# A nanobody against a helix, a loop and a tail

Let's begin with an isoleucine. It sits on a loop just past the end of a helix, and several nanobody side chains gather around it. It belongs to our target, a DUF1878 domain-containing protein from Priestia koreensis.

Here is the target: MEPLEARVRRLEYYIELALDANGVHKKPFFEMVIQHELEKEEVAAIYKLCEEVYERYVQQKKEGLVNYMPLLTHFVGMLNIKLPPHQTIQALWEQGMYTDLMKELFMLSSQVRG

And here is the starting nanobody: QVQLVESGGGLVQAGGSLRLSCTASGRSFRILRSAWFRQAPGKERDRVSAIRVITGSTWYHDSVKGRFTISRDNAKNTVYLQMNSLKPEDTAVYYCAAIVLVLDGTPYIYEYWGQGTQVTVSS

The predicted pose of the binder on its target:
Amino acid sequence: MEPLEARVRRLEYYIELALDANGVHKKPFFEMVIQHELEKEEVAAIYKLCEEVYERYVQQKKEGLVNYMPLLTHFVGMLNIKLPPHQTIQALWEQGMYTDLMKELFMLSSQVRG
Amino acid sequence: QVQLVESGGGLVQAGGSLRLSCTASGRSFRILRSAWFRQAPGKERDRVSAIRVITGSTWYHDSVKGRFTISRDNAKNTVYLQMNSLKPEDTAVYYCAAIVLVLDGTPYIYEYWGQGTQVTVSS
């Protein structure tokens, strides 16, 4: 029977090969998920947060309201603590997720680099 | 405007302990997140630990898990880093950082940094 540690090492190697083959550098948010060791449930919660903020963003645009600081405040306050907010916003934007929202948040978050 | 002031650094033997403090002062603000960073000579500044204020959830870099503990005293606007079982490789300047909502005037988010405090661990 293969030891658990040997199985894990083999799977880690297969994952490395798969990331190289798929060009993981073009998927900066997924790279952050891997690098910061986020669990599936944690990623799902991040998507839920993004969806909530995005719904408010769309509504604000329809009403002609242009101050998006409250959305950034909510996102920064609720984002999983494993992830740094500015870099996460950049990664989501570069990966094409919630792009119009993340562009706005990225510009507002330029003073928050922690 | 908000100021962060670190304290608690110093020289300690390997295996020893230190407690760093970072106190925020200013008018009309709320801290959203606090973090500790460190920078050893000739190295880049690394994120060591962080805490999300609303929930108290924490994060630790693998190199310090189990040895360091981040905590907050909300009444004092102070974040702490308890450093136990210190090693010579923990030697660095430690910086406090916070992401802060400033409410004096138009609300806006800023990132503030302290001046840094030296931690030296002798073998």

Every structure and every mutation's effect here is inferred from computer predictions of the interface, with nothing measured. Numbering runs sequentially along each chain, without an antibody scheme.

That isoleucine is target Ile81, and the binder's Arg33, Ala50, Arg52 and Trp59 surround it. Binder Leu32 and Ile109 lie against the neighbouring helix, which includes target Met69 through Met78, while binder Glu111 meets the target's C-terminal tail. Each round mutates the best design so far, which we'll call the reference, and is compared with it.

## CDR3 along the helix and tail

Round one makes two mutations in CDR3, Leu101→Val and Ile109→Met, and predicted binding is improved. Leu101 only grazes target Thr73, whereas valine settles against it. Methionine keeps the isoleucine's contacts with target Met69, Leu72, Thr73 and Val112 and adds Val76. A longer, flexible side chain may suit this largely hydrophobic patch, though either mutation could be responsible. We carry both forward.

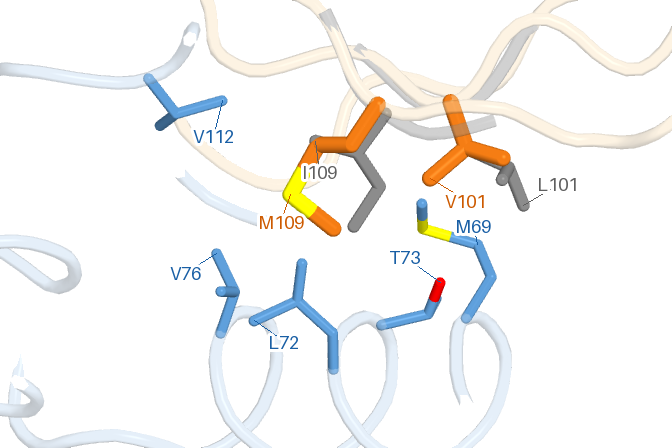
Leu101→Val and Ile109→Met beside target Met69, Leu72, Thr73, Val76 and Val112, with old side chains gray, new ones orange and target residues blue. Here and below, any dashes link polar atoms that lie close in one sampled model; the description keeps to bonds found in a majority of the models.

Round two tries Leu32→Lys in CDR1 and Glu111→Lys in CDR3, and the variant ranks far worse. In the reference, Leu32 rests on target Thr73 and Val76, and Glu111 hydrogen-bonds to the backbone of target Arg113 and Gly114. The variant cannot be placed reliably. Plausibly, one lysine brings charge onto a nonpolar surface while the other repels Arg113. The reference stays.

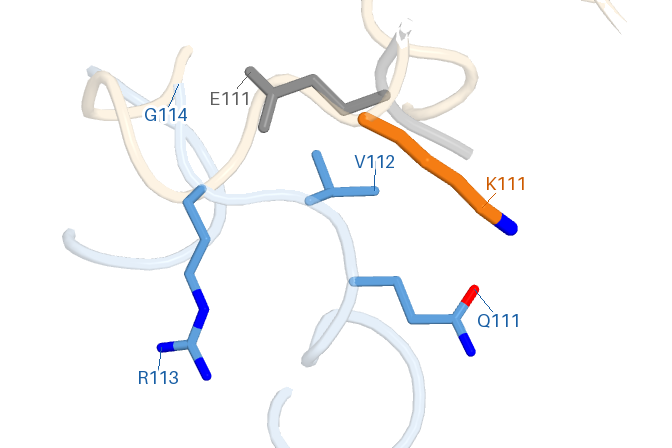
Glu111→Lys near target Gln111 through Gly114, with the variant laid onto the earlier pose.

Next come Pro107→Val and Tyr108→Phe in CDR3, a pair predicted to be very harmful. Valine makes fuller contact with target Met69 than proline does, but phenylalanine gives up the tyrosine's hold on target Met69 and Gln111. The missing hydroxyl may matter, or the loop may need proline's rigidity. We keep neither.

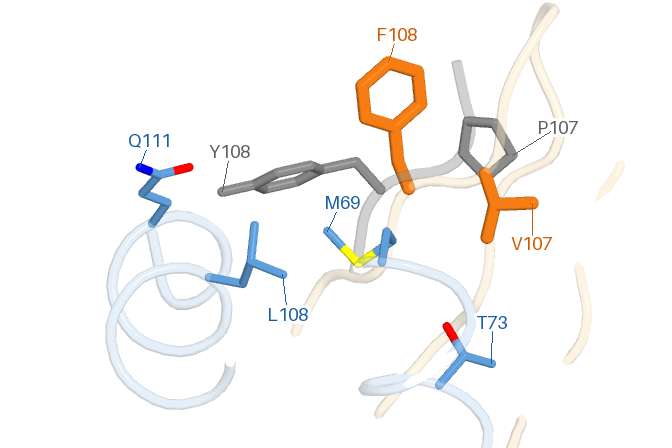
Pro107→Val and Tyr108→Phe with target Met69, Thr73, Leu108 and Gln111.

## Around the target's Ile81 loop

Round four makes a single mutation in CDR1, Arg33→Tyr, and predicted binding is greatly reduced. Look at what the arginine does: it hydrogen-bonds to the backbone of target Val76, Leu79, Asn80 and Leu83, and lies against Leu79, Ile81 and Pro85. Its guanidinium group can donate to several carbonyls at once, which a tyrosine hydroxyl cannot. That probably explains why no dependable binding arrangement emerges. Arg33 stays.

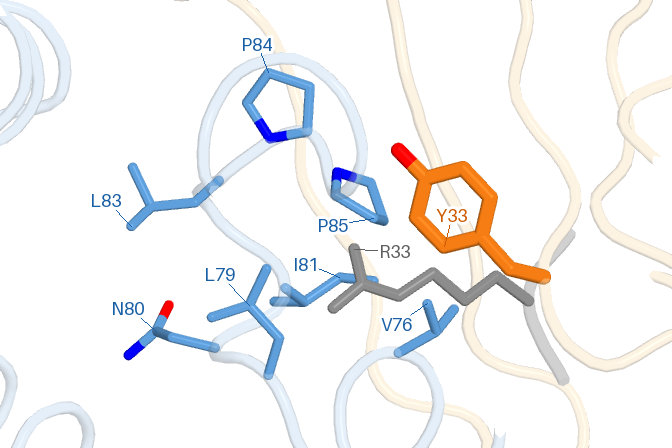
Arg33→Tyr among target Val76, Leu79, Asn80, Ile81, Leu83 and Pro85.

With Ala50→Leu in CDR2, round five ranks far worse. Alanine's methyl group sits directly against target Ile81, and the leucine variant has no trustworthy placement. Both side chains are hydrophobic, so the likely difficulty is size, with too little room beside Ile81 for anything so bulky. We keep the alanine.

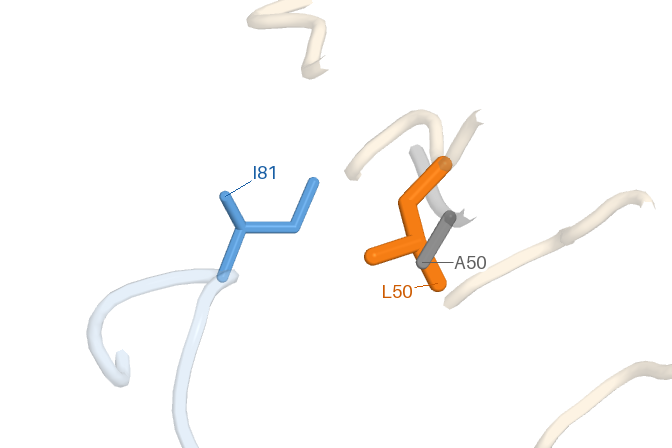
Ala50→Leu next to target Ile81.

Round six combines Arg52→Asp and Ile54→Thr, also in CDR2, and is predicted to bind more weakly. Arg52 hydrogen-bonds to the backbone of target Met78 and Leu79, whereas aspartate merely brushes Val76, Gly77 and Ile81. Threonine loses the isoleucine's contacts with target Gly77 and Met78. CDR3 gains some contacts, but binder Arg33 loses its bond to target Asn80. Aspartate's inability to donate to backbone carbonyls may be part of the cost, and both mutations are dropped.

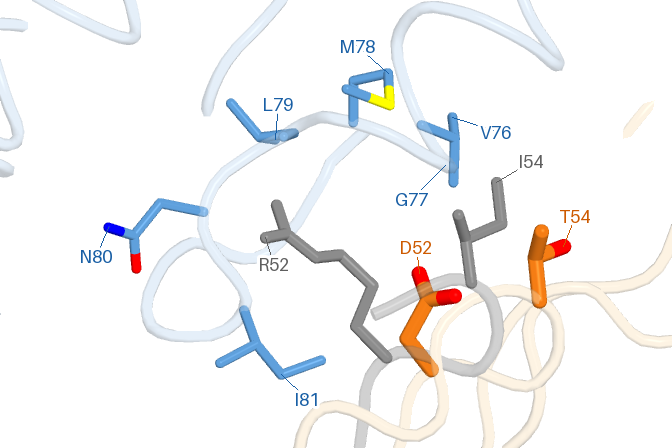
Arg52→Asp and Ile54→Thr along target Val76 through Ile81.

## Between the tail and the loop

In round seven we have Tyr110→Asp in CDR3, and it is predicted to be helpful. Tyrosine skims target Gln111 and Val112, while aspartate makes firmer contact with Gln111. Elsewhere, binder Arg33 gains contact with target Val76, and a few interactions disappear, including the bond from framework Arg47 to target Lys82. Negative charge might suit a tail that carries Arg113, but no salt bridge appears, and the contacts leave the gain largely unexplained. Asp110 joins the reference.

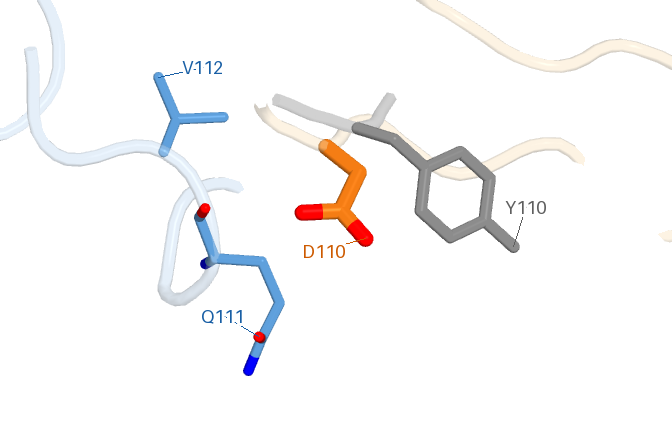
Tyr110→Asp beside target Gln111 and Val112.

Round eight pairs Ile51→Met in CDR2 with Ile99→Leu in CDR3, and predicted binding falls sharply. Position 51 hardly reaches target Ile81 with either side chain. Ile99, however, bridges target Pro85 and Val112, and leucine retains only Pro85. Binder Arg33 and Met109 shed contacts too. Moving the side chain's branch point may spoil the fit between loop and tail, although Met51 could also contribute. Neither is kept.

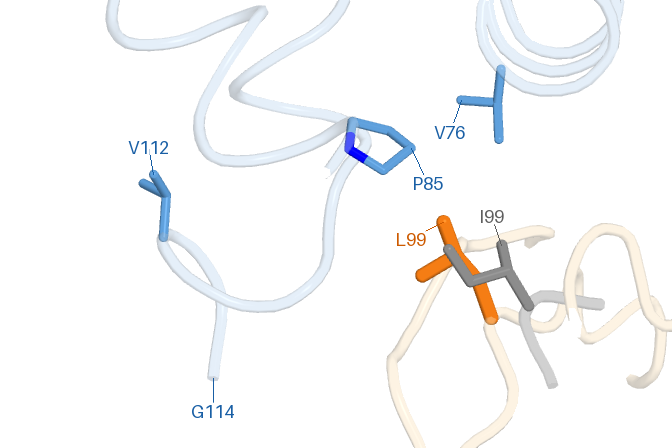
Ile99→Leu with target Val76, Pro85, Val112 and Gly114.

Arg33→Tyr and Arg52→Leu come together in round nine, which ranks far worse. Both arginines supply hydrogen bonds to the target's backbone around Leu79, and without them the binder's position is uncertain. Tyr33 is already very harmful alone in the predictions, so we learn little about Leu52. The reference stands.

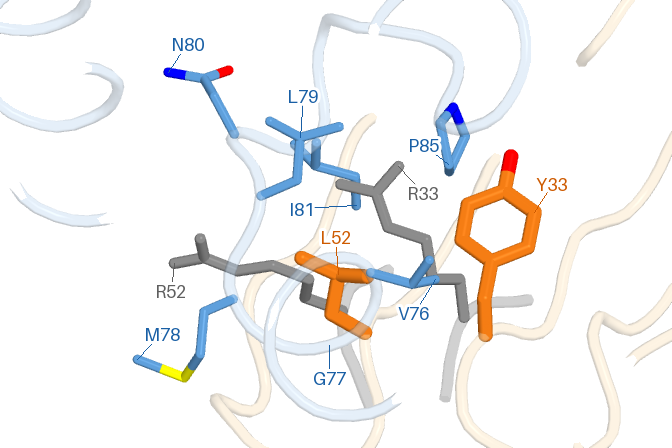
Arg33→Tyr and Arg52→Leu near target Val76 through Ile81 and Pro85.

Round ten brings Val102→Ile and the reversion Met109→Ile, both in CDR3, and predicted binding is reduced. Position 102 has no consistent contact with the target before or after. Ile109 lacks the methionine's contact with target Thr73, and binder Arg33 loses its bond to target Val76. This fits a preference for methionine, although an indirect effect of Ile102 remains possible. We retain Val102 and Met109.

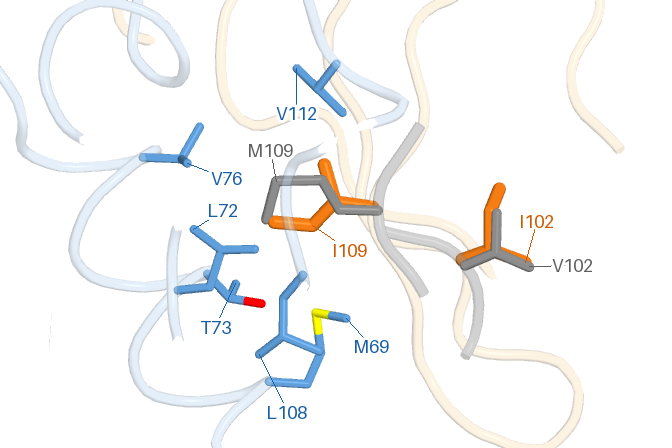
Val102→Ile and Met109→Ile with target Met69, Leu72, Thr73, Val76, Leu108 and Val112.

## Where the helix meets the loop

Round eleven makes Arg52→Gln and Trp59→Leu in CDR2, and the design is predicted to bind more tightly. Where arginine bonds to the backbone of target Met78 and Leu79, glutamine bonds to that of Val76, Gly77 and Leu79. Leucine preserves the tryptophan's contacts with target Ile81 and Lys82. Binder Ile54 now meets target Gly77, and binder Ser57 meets Ile81, while Arg33 lets go of target Val76.

Glutamine's amide can donate to carbonyls exposed at a helix end, as aspartate cannot, and its length may fit better than arginine's. Still, the smaller residue at 59 could matter as much, and both go forward.

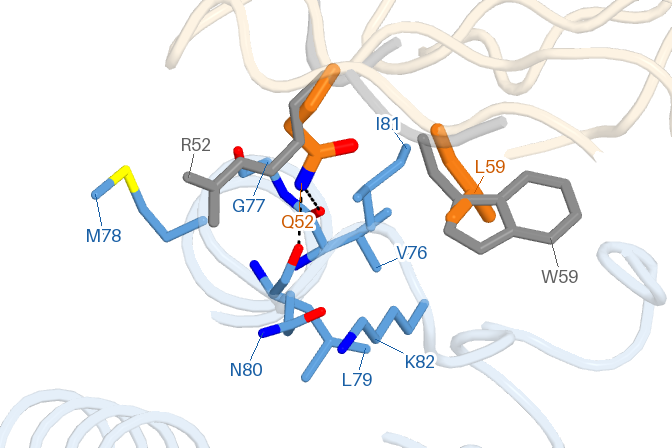
Arg52→Gln and Trp59→Leu along target Val76 through Lys82.

Then we have Leu32→Tyr in CDR1 with Ile54→Thr in CDR2, and round twelve ranks worse. Tyrosine keeps the leucine's contact with target Thr73 but loses Val76. Threonine stays against target Gly77 and adds a hydrogen bond to its backbone. Meanwhile, binder Val101 and Met109 part from target Thr73 and Val112, respectively. The lost hydrophobic contact seems to outweigh new hydrogen bonds here and along the loop, and we leave both mutations behind.

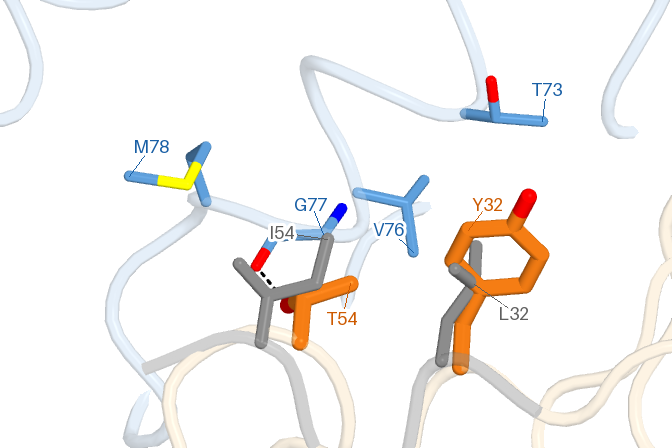
Leu32→Tyr and Ile54→Thr beside target Thr73, Val76, Gly77 and Met78.

Round thirteen introduces Arg33→Trp and Glu111→Trp, which together are predicted to be very harmful. The nanobody docks differently. Trp33 leaves the loop for target Thr73, Gly77 and Met78, while Trp111 leaves the tail for target Ile81 and Pro85. These large rings find surfaces to lie on, but apparently cannot replace the original network of backbone hydrogen bonds. The reference is unchanged.

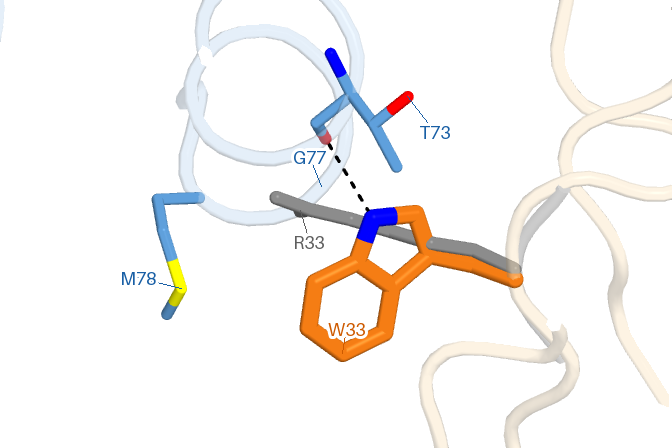
Arg33→Trp near target Thr73, Gly77 and Met78, with the old binder laid onto the new pose.

Round fourteen restores two starting residues through Gln52→Arg and Met109→Ile, and is predicted to bind much more weakly. Arginine trades glutamine's bonds to target Val76 and Gly77 for one to Met78, and binder Ser57 loses target Ile81. Isoleucine gains target Met69 and Thr73 but gives up Val76. Both mutations withdraw from Val76, which suggests that this spot matters, though we cannot separate their effects. Gln52 and Met109 remain.

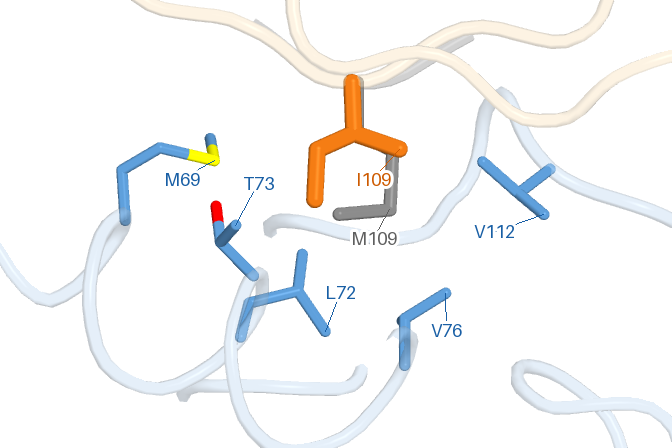
Met109→Ile among target Met69, Leu72, Thr73, Val76 and Val112.

For round fifteen, the mutations are Ile54→Phe in CDR2 and Asp110→Asn in CDR3, and predicted binding is essentially unchanged. Phenylalanine keeps the contact with target Gly77 and extends to Met78. Asparagine, like aspartate in this reference, only brushes target Gln111 and Val112. Unless the two effects cancel, position 54 accepts a larger hydrophobic group and position 110 does not need a charge. We stay with the reference.

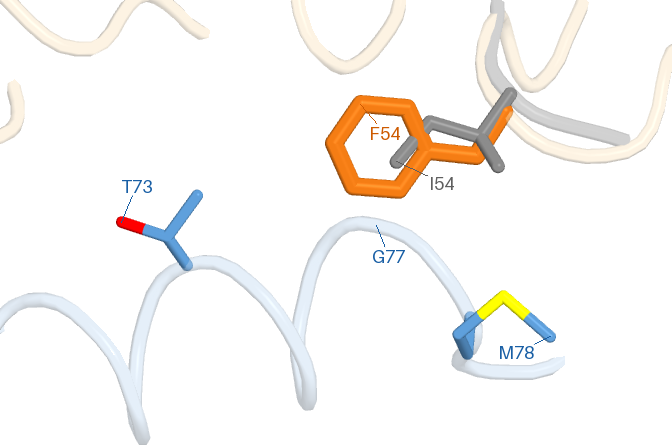
Ile54→Phe beside target Thr73, Gly77 and Met78.

Round sixteen tests Arg33→Ala in CDR1 with Val101→Pro in CDR3, and it ranks far worse. In the reference, Arg33 bonds to the backbone of target Leu79, Asn80 and Leu83, and Val101 leans on target Thr73. The variant yields no convincing complex. Alanine's side chain cannot make those bonds, and proline may also distort CDR3, so either could contribute. Neither is adopted.

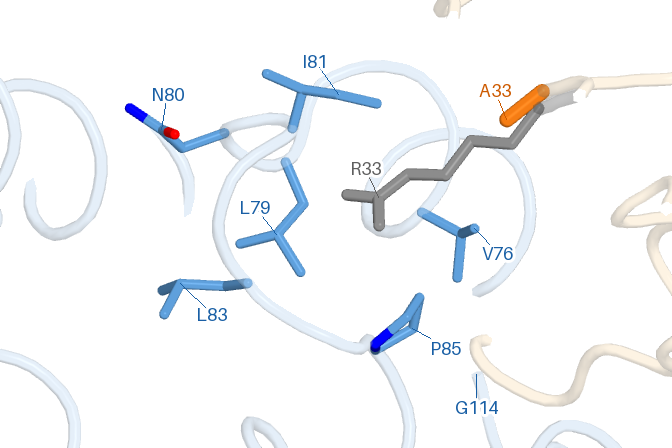
Arg33→Ala near target Val76, Leu79, Asn80, Ile81, Leu83 and Pro85, with the variant laid onto the earlier pose.

## The whole interface

The best design overall comes from round eleven. It carries Arg52→Gln, Trp59→Leu, Leu101→Val, Ile109→Met and Tyr110→Asp, ranks far better than the start, and has a confidently predicted interface.

Its sequence is: QVQLVESGGGLVQAGGSLRLSCTASGRSFRILRSAWFRQAPGKERDRVSAIQVITGSTLYHDSVKGRFTISRDNAKNTVYLQMNSLKPEDTAVYYCAAIVVVLDGTPYMDEYWGQGTQVTVSS

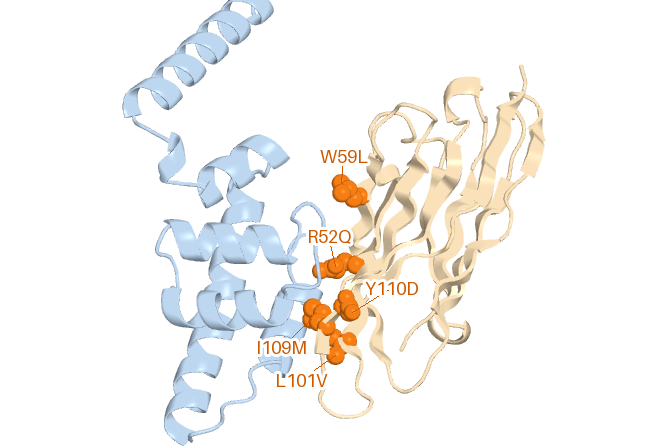
The final complex, with the target pale blue, the binder pale orange and side chains that differ from the start as orange spheres.

So what does this target want? The predictions favor side chains that hydrogen-bond to its exposed backbone: binder Arg33 at the loop, Gln52 at the helix end and Glu111 at the tail. The case for Arg33 is clearest, since it is the only one of these also mutated alone.

Around those bonds, they favor closely fitted hydrophobic residues. On the binder, that means a small Ala50 together with Leu59 at target Ile81, Ile99 between target Pro85 and Val112, and Leu32, Val101 and Met109 along the helix. Position 54 appears to suit a hydrophobic side chain, and position 110 a small polar one. Most of these preferences rest on paired mutations, so hold them loosely.

The predictions argue against replacing Arg33 or crowding position 50 and, less specifically, against lysines at 32 and 111, aspartate at 52, and disturbing the binder's Pro107 and Tyr108 together.